# Designing a Minibinder for Mannosyl-3-Phosphoglycerate Phosphatase

The binder covered a mostly helical surface of this *Prochlorococcus* enzyme, where a helix near the N-terminus, a helix near the C-terminus and the start of the chain presented hydrophobic side chains among charged ones. The binder, 78 residues long, met it with an N-terminal loop and two helices.

Target: MIDFSSLWVVSDVDGTLMDHSYDLTPAKETIKLLQELSIPVILCTSKTAAEVKVIRKELNLTDPYIVENGAAIHGETLKRVNGEIILGEKYEILENILISISNEINYNLQPLNNISDQEATELTGLKGHSLDLMRDRHWSMPFLNPPENKEEEINICCKRFGVEIFRGNRMSHMLSINSNKGKAINALKNYSNNPNIKIIGLGDSPNDLPLLLNSDYKIVIPGPGGPNLKLIEKLNEYSFTLATDPNGYGWKSEINKLINNLVLNKR

Starting binder: NAPDKIGELSDESLLFAENLFEIIIENAEELTKDTDSEKEKKAFLADMQGKKERVLAYRHNLDSKSAEELYEKYKAKQ

Predicted complex (target, then binder):
Amino acid sequence: MIDFSSLWVVSDVDGTLMDHSYDLTPAKETIKLLQELSIPVILCTSKTAAEVKVIRKELNLTDPYIVENGAAIHGETLKRVNGEIILGEKYEILENILISISNEINYNLQPLNNISDQEATELTGLKGHSLDLMRDRHWSMPFLNPPENKEEEINICCKRFGVEIFRGNRMSHMLSINSNKGKAINALKNYSNNPNIKIIGLGDSPNDLPLLLNSDYKIVIPGPGGPNLKLIEKLNEYSFTLATDPNGYGWKSEINKLINNLVLNKR
Amino acid sequence: NAPDKIGELSDESLLFAENLFEIIIENAEELTKDTDSEKEKKAFLADMQGKKERVLAYRHNLDSKSAEELYEKYKAKQ
């Protein structure tokens, strides 16, 4: 029997499931269909648990979710571990590591929580309550992007402290080497004790590479100006699908096509 | 509002859903070939037929109460 519950849709949020206007409407229709088939939809994002709870309520999601770039997994169905699996390091420890690295490289690596609300809003596009939810962070350390010529120096220091940095367009994130989106997916698969899990992974940027590399079906979602070329280059040796439409529209169309093909080809 | 989210789909998405459930129903024997339980095979088919009929009800602009009654009617036929 085809087991739709062993087919997991694991998706990044920003630039993948939704656009910069936070419009979930296109993807929401496909999510309702996935729920009719009992296909889990697992968010896997840089966002905090507090931020993701808002999105999960809007989408009526009940599946586990992966937050803070894979540093933590949450879900009411994770009963054996009291609703969470922590892979990351405490925010306060990461903050002390960031200070130590700053001193060593003679450059102030500035945590996001050390800038004003106005500066944070200009950087992130979030304000008010939404900014508060983003700042409610426990297992990862977002900080302002350093100059690119400092990155090698920073990476050398990170190895000694057992941490890693993921540079984004707007900011960088420091995490324990014990956590990334791929390690979180594997931890959740191990928790399930189901050897038949197949992952449909969706992402748009290089921080999704760990997610996509740990996916059986790899779907890259472009932005309005096209796909992230660094991500495409790193996926060059793998079979993957590039959506033709951006954001939630690409998300909807590629998942609909894939589910239809899986049903027709399951013989 | 929580009991029936499928009724909120656009006409295009309801049509896609109908076609998907039809393909599942048409291929139900192949899709269930690995199970030994005829009861489970019949329950799978009845559930998918009920879901298809619920989608069809929404395509004909029936309300959610009527659509859910059709789903339960087909599911009970197992």

All structures and all shifts in binding came from computation, not experiment. Each mutant was compared with its parent, the best design up to that point.

## 1. E40D

E40D was expected to leave affinity about the same, so the parent stayed. In the binder's second helix, glutamate and the shorter aspartate both only grazed target M1.

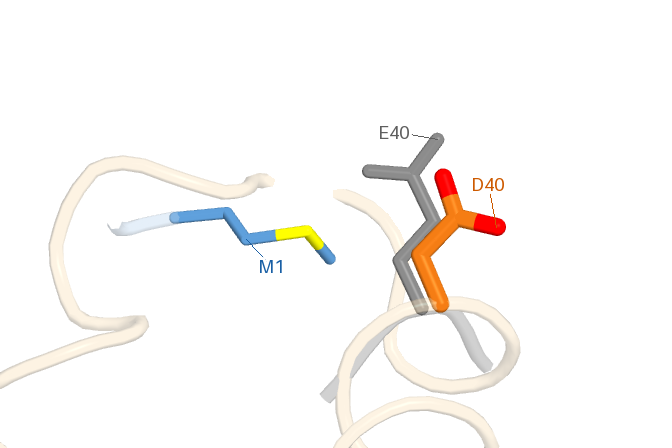
E40D near target M1, with the old side chain gray, the new one orange and target residues blue. Only one of the repeated predictions is pictured each time, with dashes for its possible hydrogen bonds; the text follows the consensus of the predictions, so the two can differ.

## 2. I23A

I23A was expected to enhance affinity and became the parent. Isoleucine in the first helix had packed against target L264, whereas alanine only brushed V263 and L264. Meanwhile, binder L20 gained target V263, and binder F44 moved from target M1 to F4. Removing bulk may have let neighboring hydrophobic residues settle more closely.

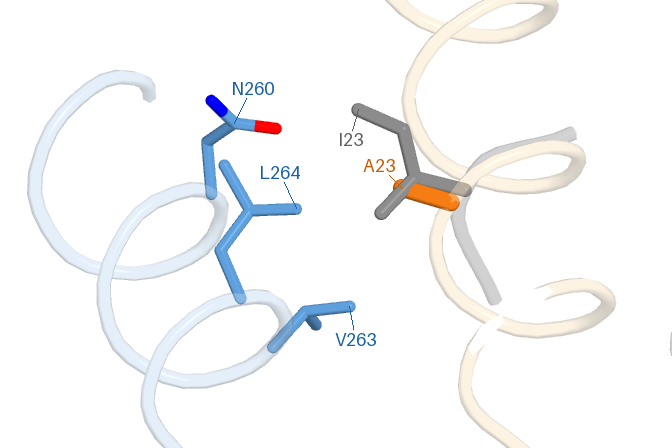
I23A beside target N260, V263 and L264.

## 3. F16Q+L31Y

Expected affinity fell with F16Q+L31Y, and the mutant was dropped. In the first helix, glutamine kept phenylalanine's contacts with target L33 and N260 and hydrogen-bonded to the latter, but lost N256. Tyrosine lay against target F4, abandoning leucine's partners I2 and K266. Polar links to target K32 and K252 also vanished. Either change could have been responsible.

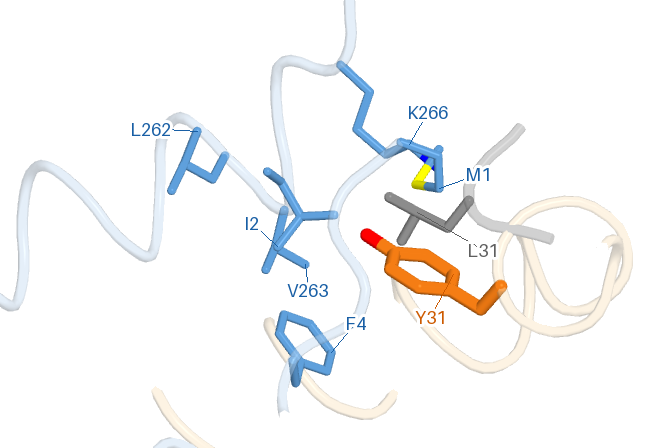
L31Y among target M1, I2, F4, L262, V263 and K266.

## 4. K51Y

K51Y was expected to reduce affinity sharply and was rejected. Lysine in the second helix had hydrogen-bonded to the backbone of target E36. A rigid, uncharged ring may have been a poor substitute, but the mutant could not be placed reliably, leaving its contacts unknown.

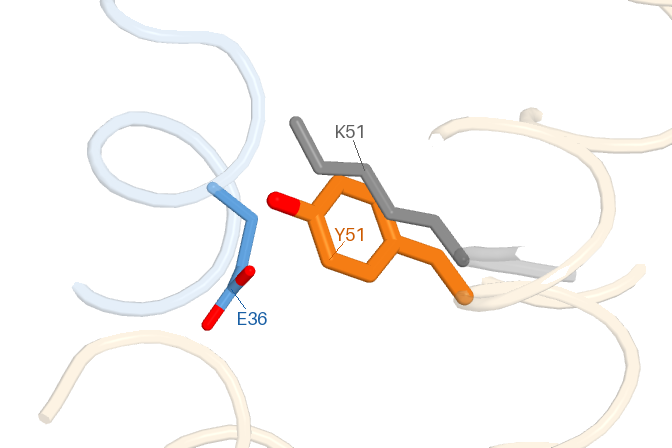
K51Y beside target E36.

## 5. I24V+N27M

For I24V+N27M, expected affinity hardly moved, and the parent was retained. In the first helix, valine kept target V263 but lost F4. Methionine packed against target K266 and R267, where asparagine had only skimmed V263 and L264. Gains and losses, including several in the binder's N-terminal loop, may have canceled.

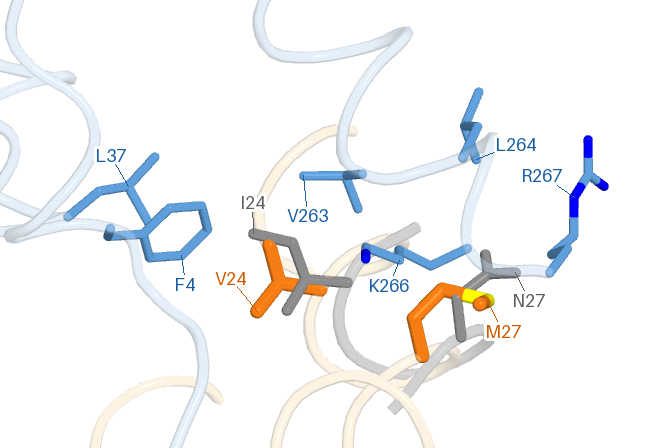
I24V+N27M with target F4, L37, V263, L264, K266 and R267.

## 6. K51R

K51R was expected to reduce affinity and was discarded. Arginine preserved the hydrogen bond to the backbone of target E36 and added a salt bridge to its side chain. However, binder S13 lost its bond to target K252, and binder F21 and F44 shifted partners. As with tyrosine, a bulkier end group may have disturbed the fit.

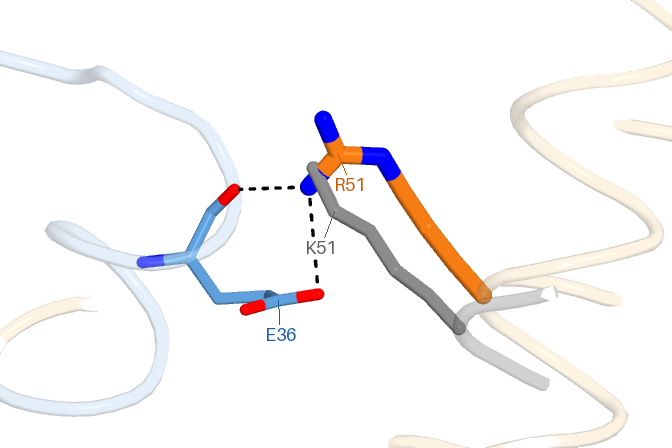
K51R beside target E36.

## 7. L20P

A large reduction in affinity was expected for L20P, which was set aside. Leucine had bridged both target helices through L33, I259 and V263. The mutant had no dependable modelled position. Proline lacks a backbone amide hydrogen and probably distorted the first helix while removing a central hydrophobic contact.

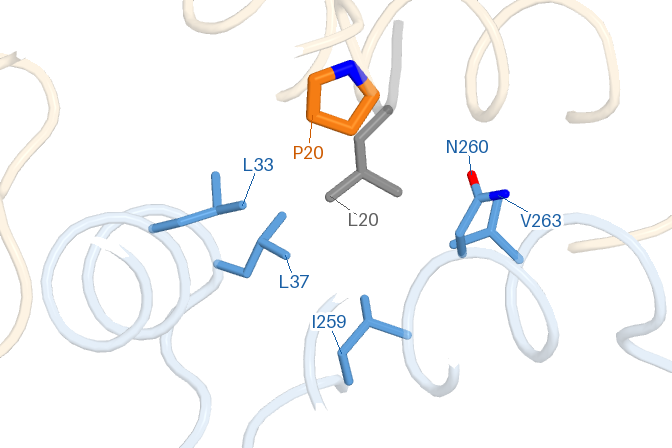
L20P overlaid on the parent's pose, with target L33, L37, I259, N260 and V263.

## 8. S10T

S10T made little difference to expected affinity and was not kept. At this loop position, both hydroxyl-bearing residues hydrogen-bonded to target E29 through backbone and side chain. Threonine's extra packing against E29 brought no evident benefit.

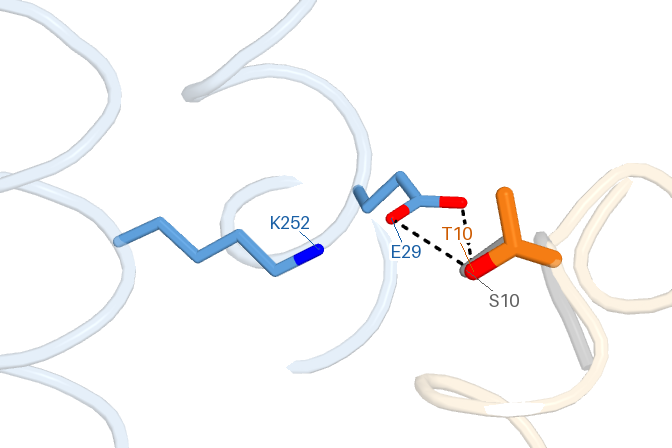
S10T with target E29 and K252.

## 9. F21M+D34N

With F21M+D34N, affinity was expected to hold steady, and the parent remained. Phenylalanine in the first helix had covered target L33 and L37, while methionine rested on E36. Loop position 34 scarcely reached target M1 with either side chain. The contacts did not explain why the lost hydrophobic packing cost so little.

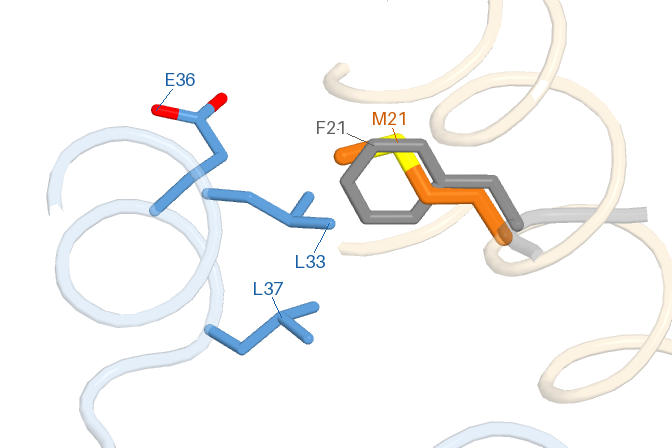
F21M with target L33, E36 and L37.

## 10. D4G+K33D

D4G+K33D was expected to neither enhance nor reduce affinity appreciably and was left behind. Neither original loop residue had a lasting target contact. Glycine made none either, and the new aspartate just grazed target M1. Binder D36 gained packing and a hydrogen bond at M1, with no apparent reward.

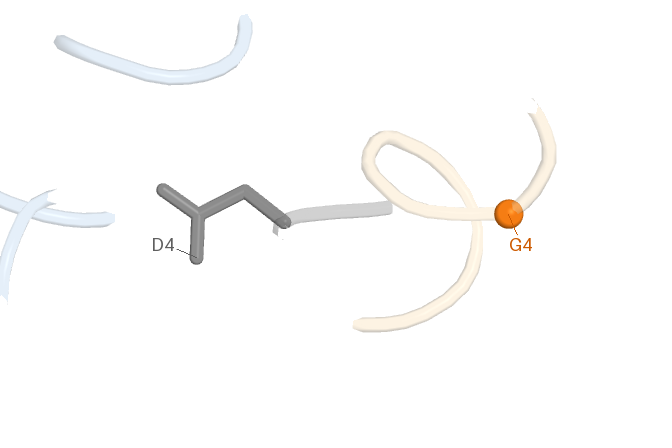
D4G, with the old binder overlaid on the new pose and no target residue close enough to draw.

## 11. K5Y

Expected affinity was essentially unchanged by K5Y, so the parent stood. Lysine in the N-terminal loop had only brushed target K32, whereas tyrosine spread across K32, Q35 and E36. Losing the bond between binder S13 and target K252 may have offset this broader coverage.

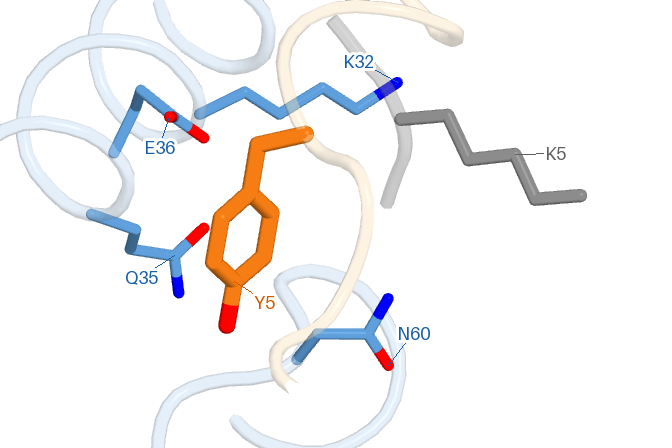
K5Y with target K32, Q35, E36 and N60.

## 12. R54L

R54L was expected to have little effect on affinity and was not adopted. Leucine in the second helix gave up arginine's salt bridge to target E36 and found no steady partner. Binder K51 formed a salt bridge to E36 instead, perhaps compensating.

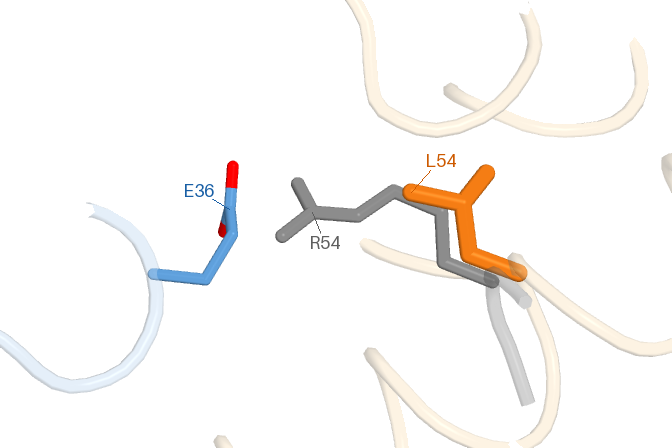
R54L beside target E36.

## 13. E8Q

No real shift in affinity was expected from E8Q, and the parent was kept. This loop residue's salt bridge with target K32 became a hydrogen bond, suggesting that a neutral polar partner sufficed.

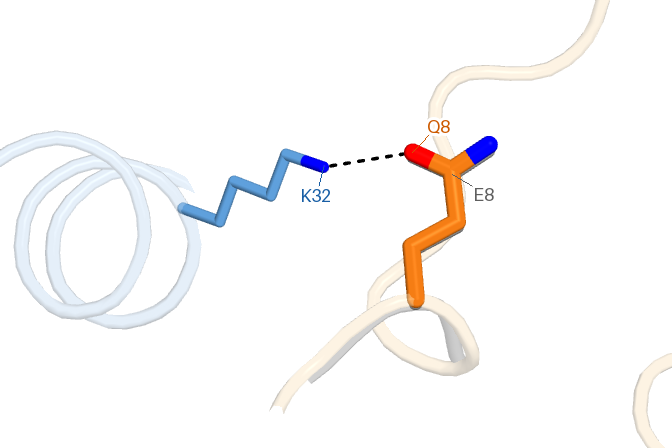
E8Q beside target K32.

## 14. E40R

E40R left expected affinity level and was passed over. Glutamate had no steady contact in this parent, and arginine scarcely touched target M1. Together with the aspartate mutant, this suggested that charge mattered little at this peripheral position.

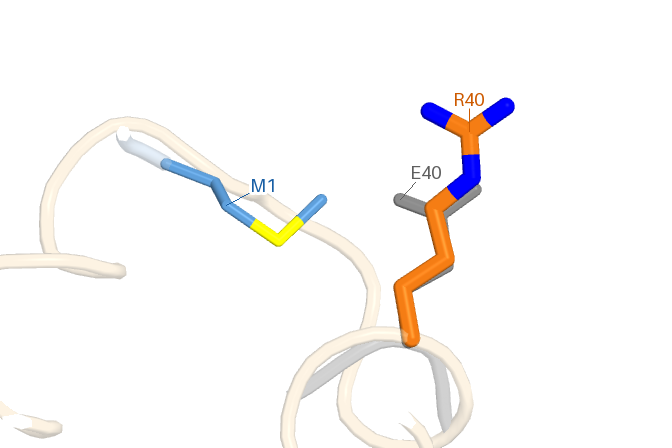
E40R near target M1.

## 15. H60N

An enhancement in affinity was expected for H60N, which became the parent. Neither histidine nor asparagine at this second-helix position held a target contact, and binder F21 lost its packing on target L37. The contacts did not account for the gain.

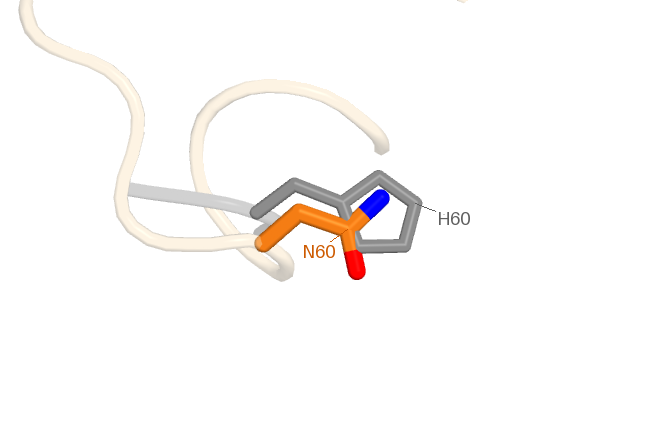
H60N, with no target residue close enough to draw.

## 16. D4L+L62V

D4L+L62V was expected to enhance affinity and was carried forward. Aspartate in the N-terminal loop had lacked a stable partner, but leucine packed against target K28 and E29, whose side chains have nonpolar stems. Loop position 62 made no steady contact before or after. Binder P3 gained target N60, and binder L9 and A17 gained target L33, although binder L20 lost L33 and the E8 salt bridge to target K32 disappeared. Better loop packing was a plausible cause, but neither change was tested alone.

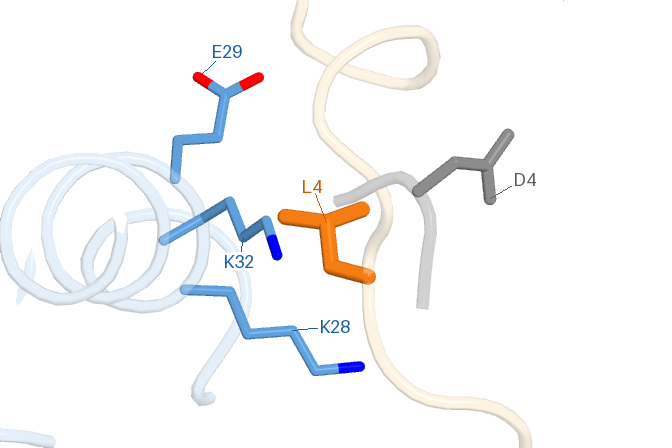
D4L with target K28, E29 and K32, the old binder overlaid on the new pose.

## What the target wants from a binder

The best design combined D4L, I23A, H60N and L62V. It had a confidently modelled interface and was expected to bind far more strongly than the starting binder.

Final binder: NAPLKIGELSDESLLFAENLFEAIIENAEELTKDTDSEKEKKAFLADMQGKKERVLAYRNNVDSKSAEELYEKYKAKQ

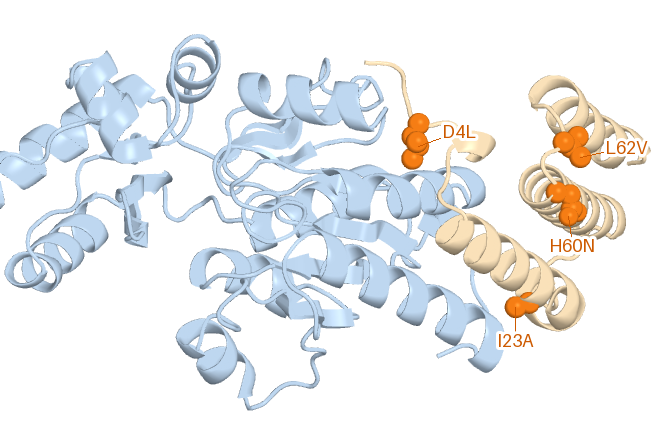
The final complex, with the target pale blue, the binder pale orange and changed side chains as orange spheres.

The predictions favored a hydrophobic center. Binder L9, F16 and A17 covered target L33, binder F21 and M48 covered target L37, and binder L20 and I24 met target V263. Binder L31 and F44 reached target I2 and F4, respectively. Alanine was preferred to isoleucine at binder position 23, and leucine at position 4 may have helped secure the loop.

At the polar rim, the predictions favored keeping lysine at binder position 51, against the backbone of target E36. Hydroxyl groups at binder positions 10 and 13 engaged target E29, with S13 also reaching K252. The salt bridges from binder E8 and R54 appeared individually dispensable, and position 40 tolerated either charge.

The changes to avoid were proline at binder position 20, tyrosine or arginine at 51, and the F16Q+L31Y pair. Added contacts alone did not reliably raise predicted affinity, and their value seemed to depend on how the rest of the interface settled around them.